# Substitutions in a minibinder against a Verrucomicrobiota response regulator

The target is a response regulator from Verrucomicrobiota, or possibly one domain of it.

Target sequence: MPTRILAVDDEPEITDLIRYHLTRAGYEVDTAANGWEALAAIQQNRPDLMLLDLMLPDLDGFGVCEILRREVTTATIPIVIISAWASPDSRNLGLELGALDYITKPFSPRVLVERVNRLTAQRADRAAK

Starting binder sequence: PSLKELEEEYEALRKRFHFFKRKLKEAIANGADPEIIEMYASLAEAIFEEIVATRRVLREMRQ

Modelled complex:
């Protein structure tokens, strides 16, 4: 079964770009345009990794992280934050909320694919032990 | 400030952030002067920092 990625961003150009490149890299990619949509998508089909924008128009990415971390069934979903806005404080808060990585926009699609490949390989290694 | 007051401030900051983010996108799409683009970018960034700081205080108060 291909590794399942959920990409959450309110800009369709971003989710289209992510879907295109990760699908070509062998991933199954779902997308969500806002925080409540992301939570609904997770309930329907749990992802192996979530790419999450922080500044969503409804429930923001901080809220999504907090909700997912409360529930046993979703608390371990790996999260990578993707944001046009970055600072040491925002990176630290993201890590405190349990994100594995913080990628700034604009990003190279090649670099994104490499990061996702690395993270999913590390997760597969931990699961095999 | 009370927890409720801080939560209201957080939502107000989010609304202001999305307003300036939209203005920034419009300015770029319309080819506005670099000074206008930079102004909106700086405002959105400043508000984002306030959002992060406010969120941190909210987490502390809820612990």
């Amino acid at each position: 079964m291909p590794t399942r990625i959920l990409a959450v961003d309110d800009e369709p150009e971003i989710t289209d770009l992510i879907r295109y490149h990760l699908t070509r890299a062998g991933y199954e990619v779902d997308t969500a345009a806002n925080g409540w949509e992301a939570l609904a998508a997770i309930q329907q089909n749990r992802p192996d990794l979530m790419l999450l924008d922080l500044m969503l128009p409804d429930l923001d990415g901080f809220g999504v992280c907090e909700i997912l971390r409360r529930e046993v069934t979703t608390a371990t979903i790996p999260i990578v934050i993707i944001s046009a806005w970055a600072s040491p404080d925002s990176r630290n808060l993201g890590l405190e909320l349990g994100a594995l990585d913080y990628i700034t926009k604009p990003f190279s699609p090649r670099v994104l694919v490499e990061r996702v490949n690395r993270l999913t390989a590390q997760r597969a290694d931990r699961a095999a032990k | 400030p009370s927890l409720k007051e801080l939560e209201e401030e957080y939502e107000a900051l989010r609304k202001r952030f999305h307003f300036f983010k939209r203005k920034l996108k419009e300015a770029i799409a319309n080819g506005a002067d670099p000074e206008i683009i930079e102004m909106y970018a700086s405002l959105a960034e400043a508000i984002f920092e306030e959002i992060v700081a406010t969120r941190r205080v909210l987490r502390e108060m809820r612990q």

However plausible they look, the structures and binding effects described here are computed predictions, not measurements.

## 1. R to K at position 14

Predicted affinity increases with R to K at position 14, in the binder's first helix. Lysine keeps the salt bridge to target D60 and the hydrogen bond to the D58 backbone, but loses those to L56 and P57. The gain may arise elsewhere, as binder K21 now pairs with target E11 and binder I51 meets target M55. This variant becomes the working design.

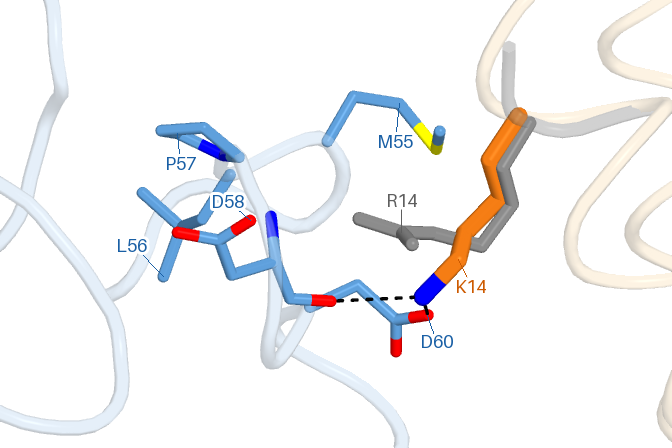
R to K at position 14, with the old side chain gray, the new one orange and target residues, including D58 and D60, blue. Here and below, any dashes link polar atoms that lie close in one sampled model; only those that persist from model to model count as bonds in the text.

## 2. F to N at position 17

With F to N at position 17, also in the first helix, predicted affinity falls. The phenyl ring rests against target M55 and W85, whereas asparagine only grazes them. A small amide is probably a poor cover for this nonpolar patch, and F17 stays.

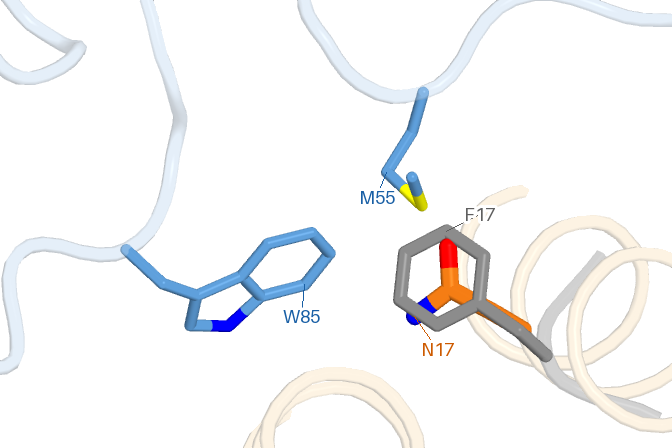
F to N at position 17, beside target M55 and W85.

## 3. F to I at position 48

In the second helix, F to I at position 48 makes predicted affinity decrease. Isoleucine still touches target M55 and W85 but no longer reaches S90, suggesting that size and shape matter as well as hydrophobicity. The working design keeps F48.

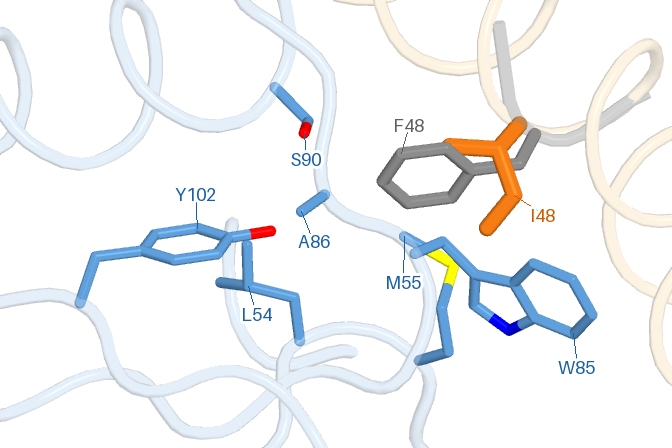
F to I at position 48, with target M55, W85 and S90 nearby.

## 4. E to F at position 45

Predicted affinity rises on substituting E to F at position 45, in the second helix. Glutamate contacts only target W85, while phenylalanine adds A86. A nonpolar side chain likely suits the tryptophan's surface better than a carboxylate, which is costly to shield from water. F45 joins K14 in the working design.

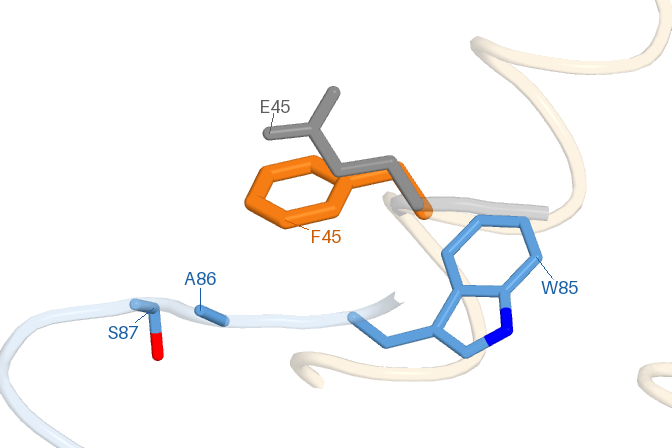
E to F at position 45, next to target W85, A86 and S87.

## 5. F to M at position 45

F to M at position 45 leaves predicted affinity about the same. Methionine holds on to target W85 and gives up A86, so nonpolar contact with the tryptophan seems to count for more than having a ring. F45 is retained.

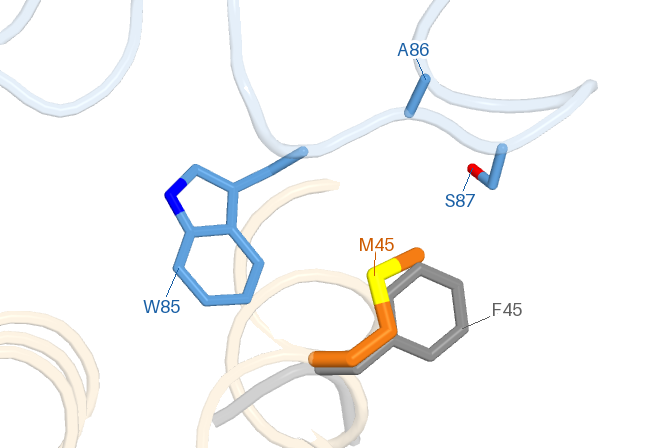
F to M at position 45, alongside target W85, A86 and S87.

## 6. R to H at position 55

Predicted affinity holds steady with R to H at position 55, in the second helix. Arginine's salt bridges to target D60 and E66 give way to a hydrogen bond and packing with E66, while contact with target F62 and L93 persists. The charge appears dispensable, though the substitution is not adopted.

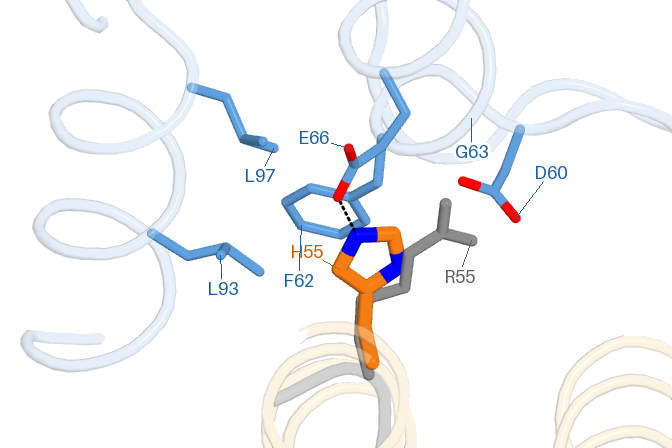
R to H at position 55, among target D60, F62, E66 and L93.

## 7. V to I at position 52

For V to I at position 52, in the second helix, predicted affinity decreases. Isoleucine keeps valine's contacts with target F62, D89 and S90 and even adds L93, so the contacts do not explain the result. Crowding is one possibility. V52 stays.

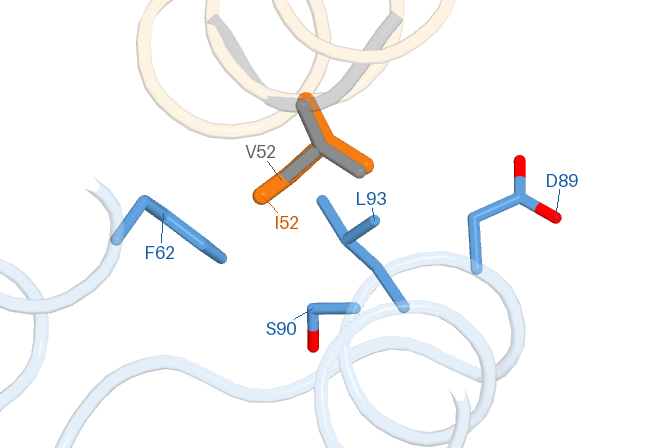
V to I at position 52, facing target F62, D89, S90 and L93.

## 8. A to Q at position 44

Predicted affinity falls with A to Q at position 44, in the second helix. Both residues touch target W85, but binder H18 loses target M55 and binder F48 loses target A86. The longer, polar side chain may disturb the surrounding fit, and alanine is kept.

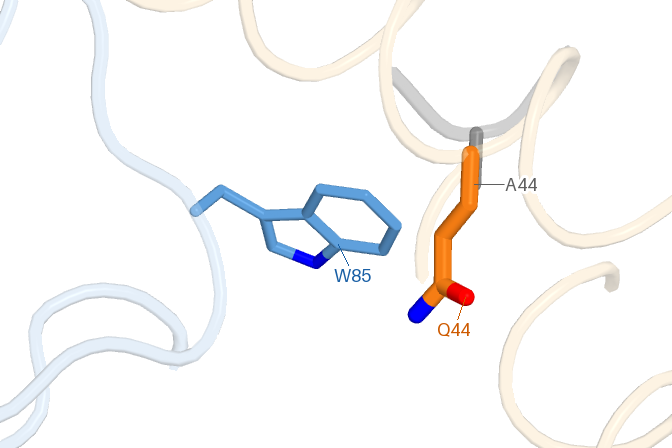
A to Q at position 44, beside target W85.

## 9. F to V at position 48

F to V at position 48 brings a large decrease in predicted affinity. Phenylalanine spans target M55, W85, A86 and S90, whereas the valine variant cannot be placed reliably on the target. Together with the isoleucine result, this suggests that the interface suffers more as this side chain shrinks. F48 remains.

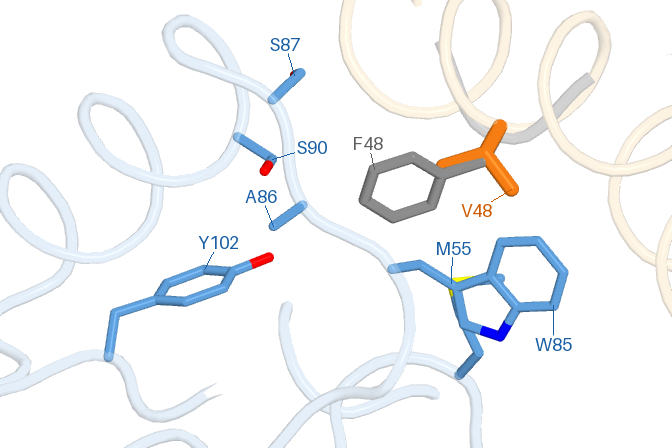
F to V at position 48, laid onto the working design's pose near target M55, W85, A86 and S90.

## 10. R to K at position 55

With R to K at position 55, predicted affinity is essentially unchanged. Lysine still pairs with target E66 and lies against F62 and L93, but lacks the bridge to D60, which again looks expendable from this position. The working design keeps arginine.

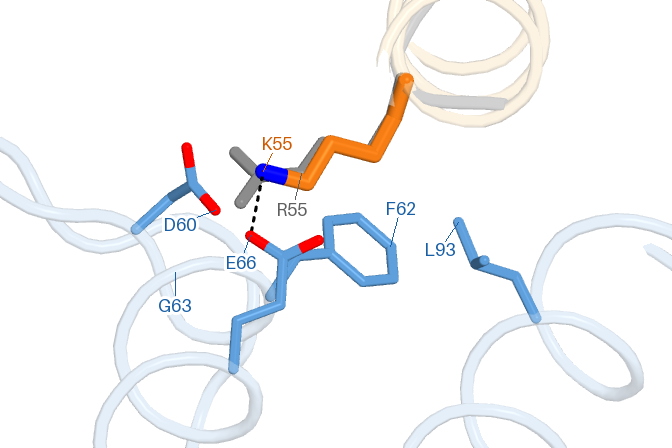
R to K at position 55, near target D60, F62, E66 and L93.

## 11. R to M at position 59

Near the end of the second helix, R to M at position 59 hardly moves predicted affinity. Salt bridges to target E66 and E96 disappear, while methionine keeps L97 and adds L93. Either the new packing compensates or the ion pairs contribute little. R59 stays.

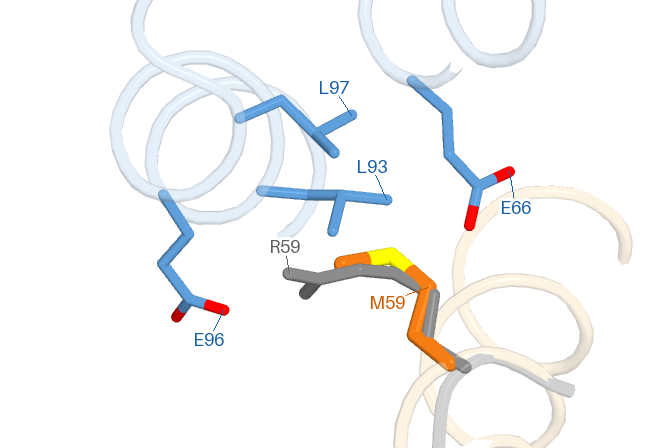
R to M at position 59, with target E66, L93, E96 and L97.

## 12. F to N at position 17

When F to N at position 17 is repeated with F45 present, predicted affinity again decreases. Asparagine touches target W85 but loses M55, as does binder H18. The ring at position 45 apparently cannot stand in for F17, which is kept.

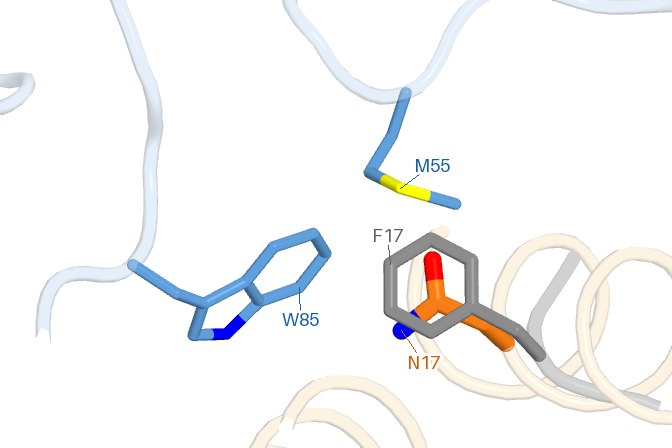
F to N at position 17, shown with target M55 and W85.

## 13. Y to S at position 10

Predicted affinity falls after Y to S at position 10, in the first helix. Tyrosine both lies against target D60 and hydrogen bonds to it, while serine makes no lasting contact with the target. Its hydroxyl presumably sits too close to the backbone to reach. Y10 is retained.

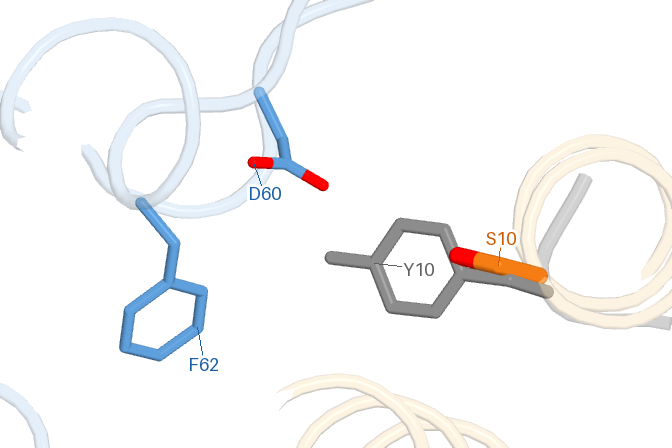
Y to S at position 10, near target D60 and F62.

## 14. R to Y at position 59

R to Y at position 59 gives about the same predicted affinity. Tyrosine rests on target E66 and L97, without arginine's salt bridges to E66 and E96. As with methionine, a large neutral residue seems acceptable, and the working design is unchanged.

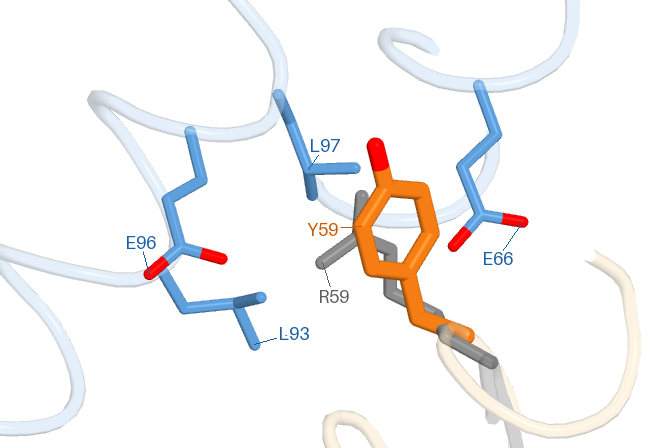
R to Y at position 59, among target E66, L93, E96 and L97.

## 15. R to F at position 55

With R to F at position 55, predicted affinity increases. The ring gives up the salt bridges to target D60 and E66, and sits against F62, E66, L93 and now L97. Neither histidine nor lysine contacts that last leucine, so fuller nonpolar coverage of this patch is a likely explanation. F55 is carried forward.

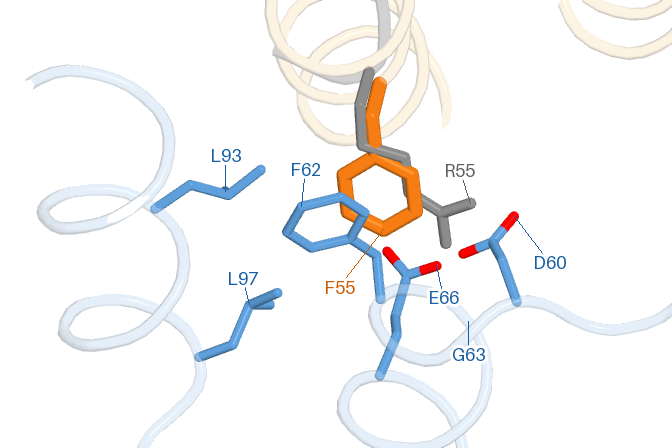
R to F at position 55, facing target F62, E66, L93 and L97.

## 16. Y to R at position 10

Predicted affinity decreases with Y to R at position 10. A salt bridge to target D60 replaces tyrosine's hydrogen bond and packing. Complementary charge on a flexible chain seems not to make up for the ring's fit, so Y10 stays.

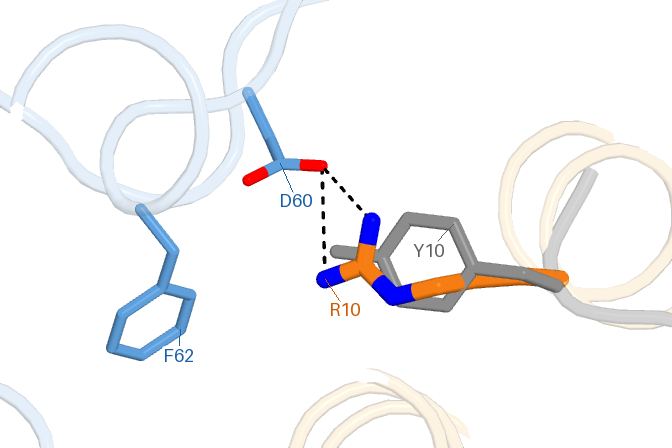
Y to R at position 10, beside target D60 and F62.

## 17. R to K at position 56

R to K at position 56, in the second helix, leaves predicted affinity roughly level. Arginine pairs with target E96 and hydrogen bonds to the D89 backbone; lysine forms a salt bridge with D89 instead. Both touch target L93, and the polar trade looks even. R56 is kept.

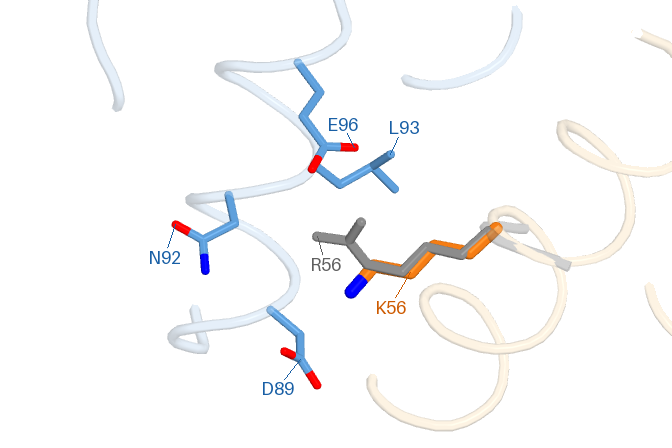
R to K at position 56, near target D89, L93 and E96.

## 18. Y to G at position 10

For Y to G at position 10, predicted affinity falls sharply, and no trustworthy bound arrangement emerges. Glycine has no side chain to replace tyrosine's contacts with target D60. It may also destabilize the helix, which could explain why it fares worse than serine. Y10 remains.

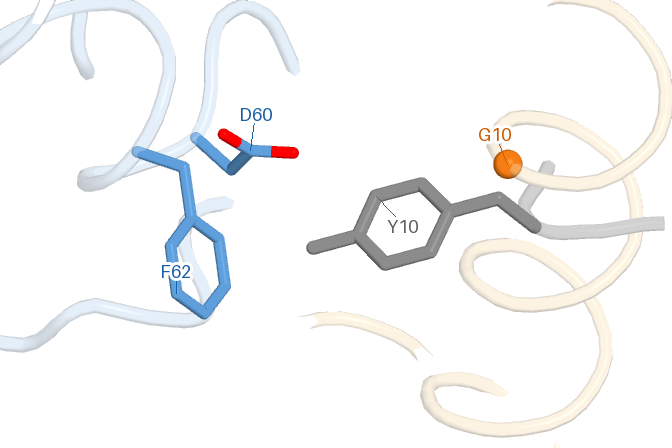
Y to G at position 10, with target D60 and F62.

## The final design and what this target wants

The best design is variant 15, which combines R to K at position 14, E to F at position 45 and R to F at position 55. Its predicted affinity is far above that of the starting binder, and its interface is modelled with confidence.

Final binder sequence: PSLKELEEEYEALKKRFHFFKRKLKEAIANGADPEIIEMYASLAFAIFEEIVATFRVLREMRQ

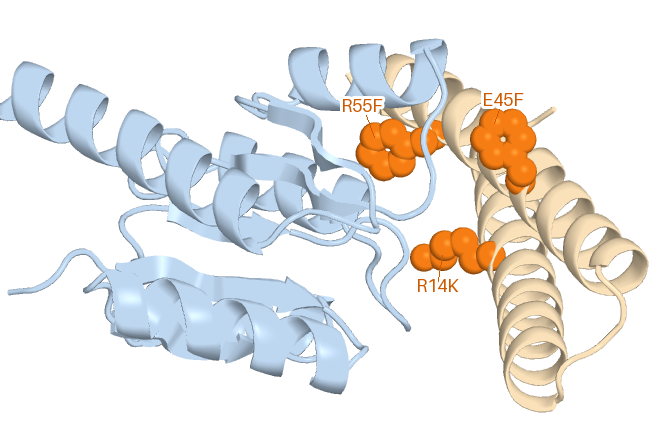
The whole final complex, with the target pale blue, the binder pale orange and side chains that differ from the start as orange spheres.

The predictions favor nonpolar coverage of two target patches. Around target M55 and W85, they favor phenylalanine at binder positions 17 and 48, with phenylalanine or methionine at 45. Over target F62, L93 and L97, they prefer phenylalanine at binder position 55 to arginine, lysine or histidine.

At target D60, the favored partners are binder Y10, with its ring and hydrogen bond, and K14, with its salt bridge. The end of the second helix is more tolerant: position 56 accepts arginine or lysine, and 59 accepts arginine, methionine or tyrosine.

The predictions argue against shrinking binder Y10, F17 or F48, against trading Y10 for arginine, and against enlarging A44 to glutamine or V52 to isoleucine. An extra contact or salt bridge does not by itself raise predicted affinity; well-fitted aromatic side chains with compact neighbors fare best here.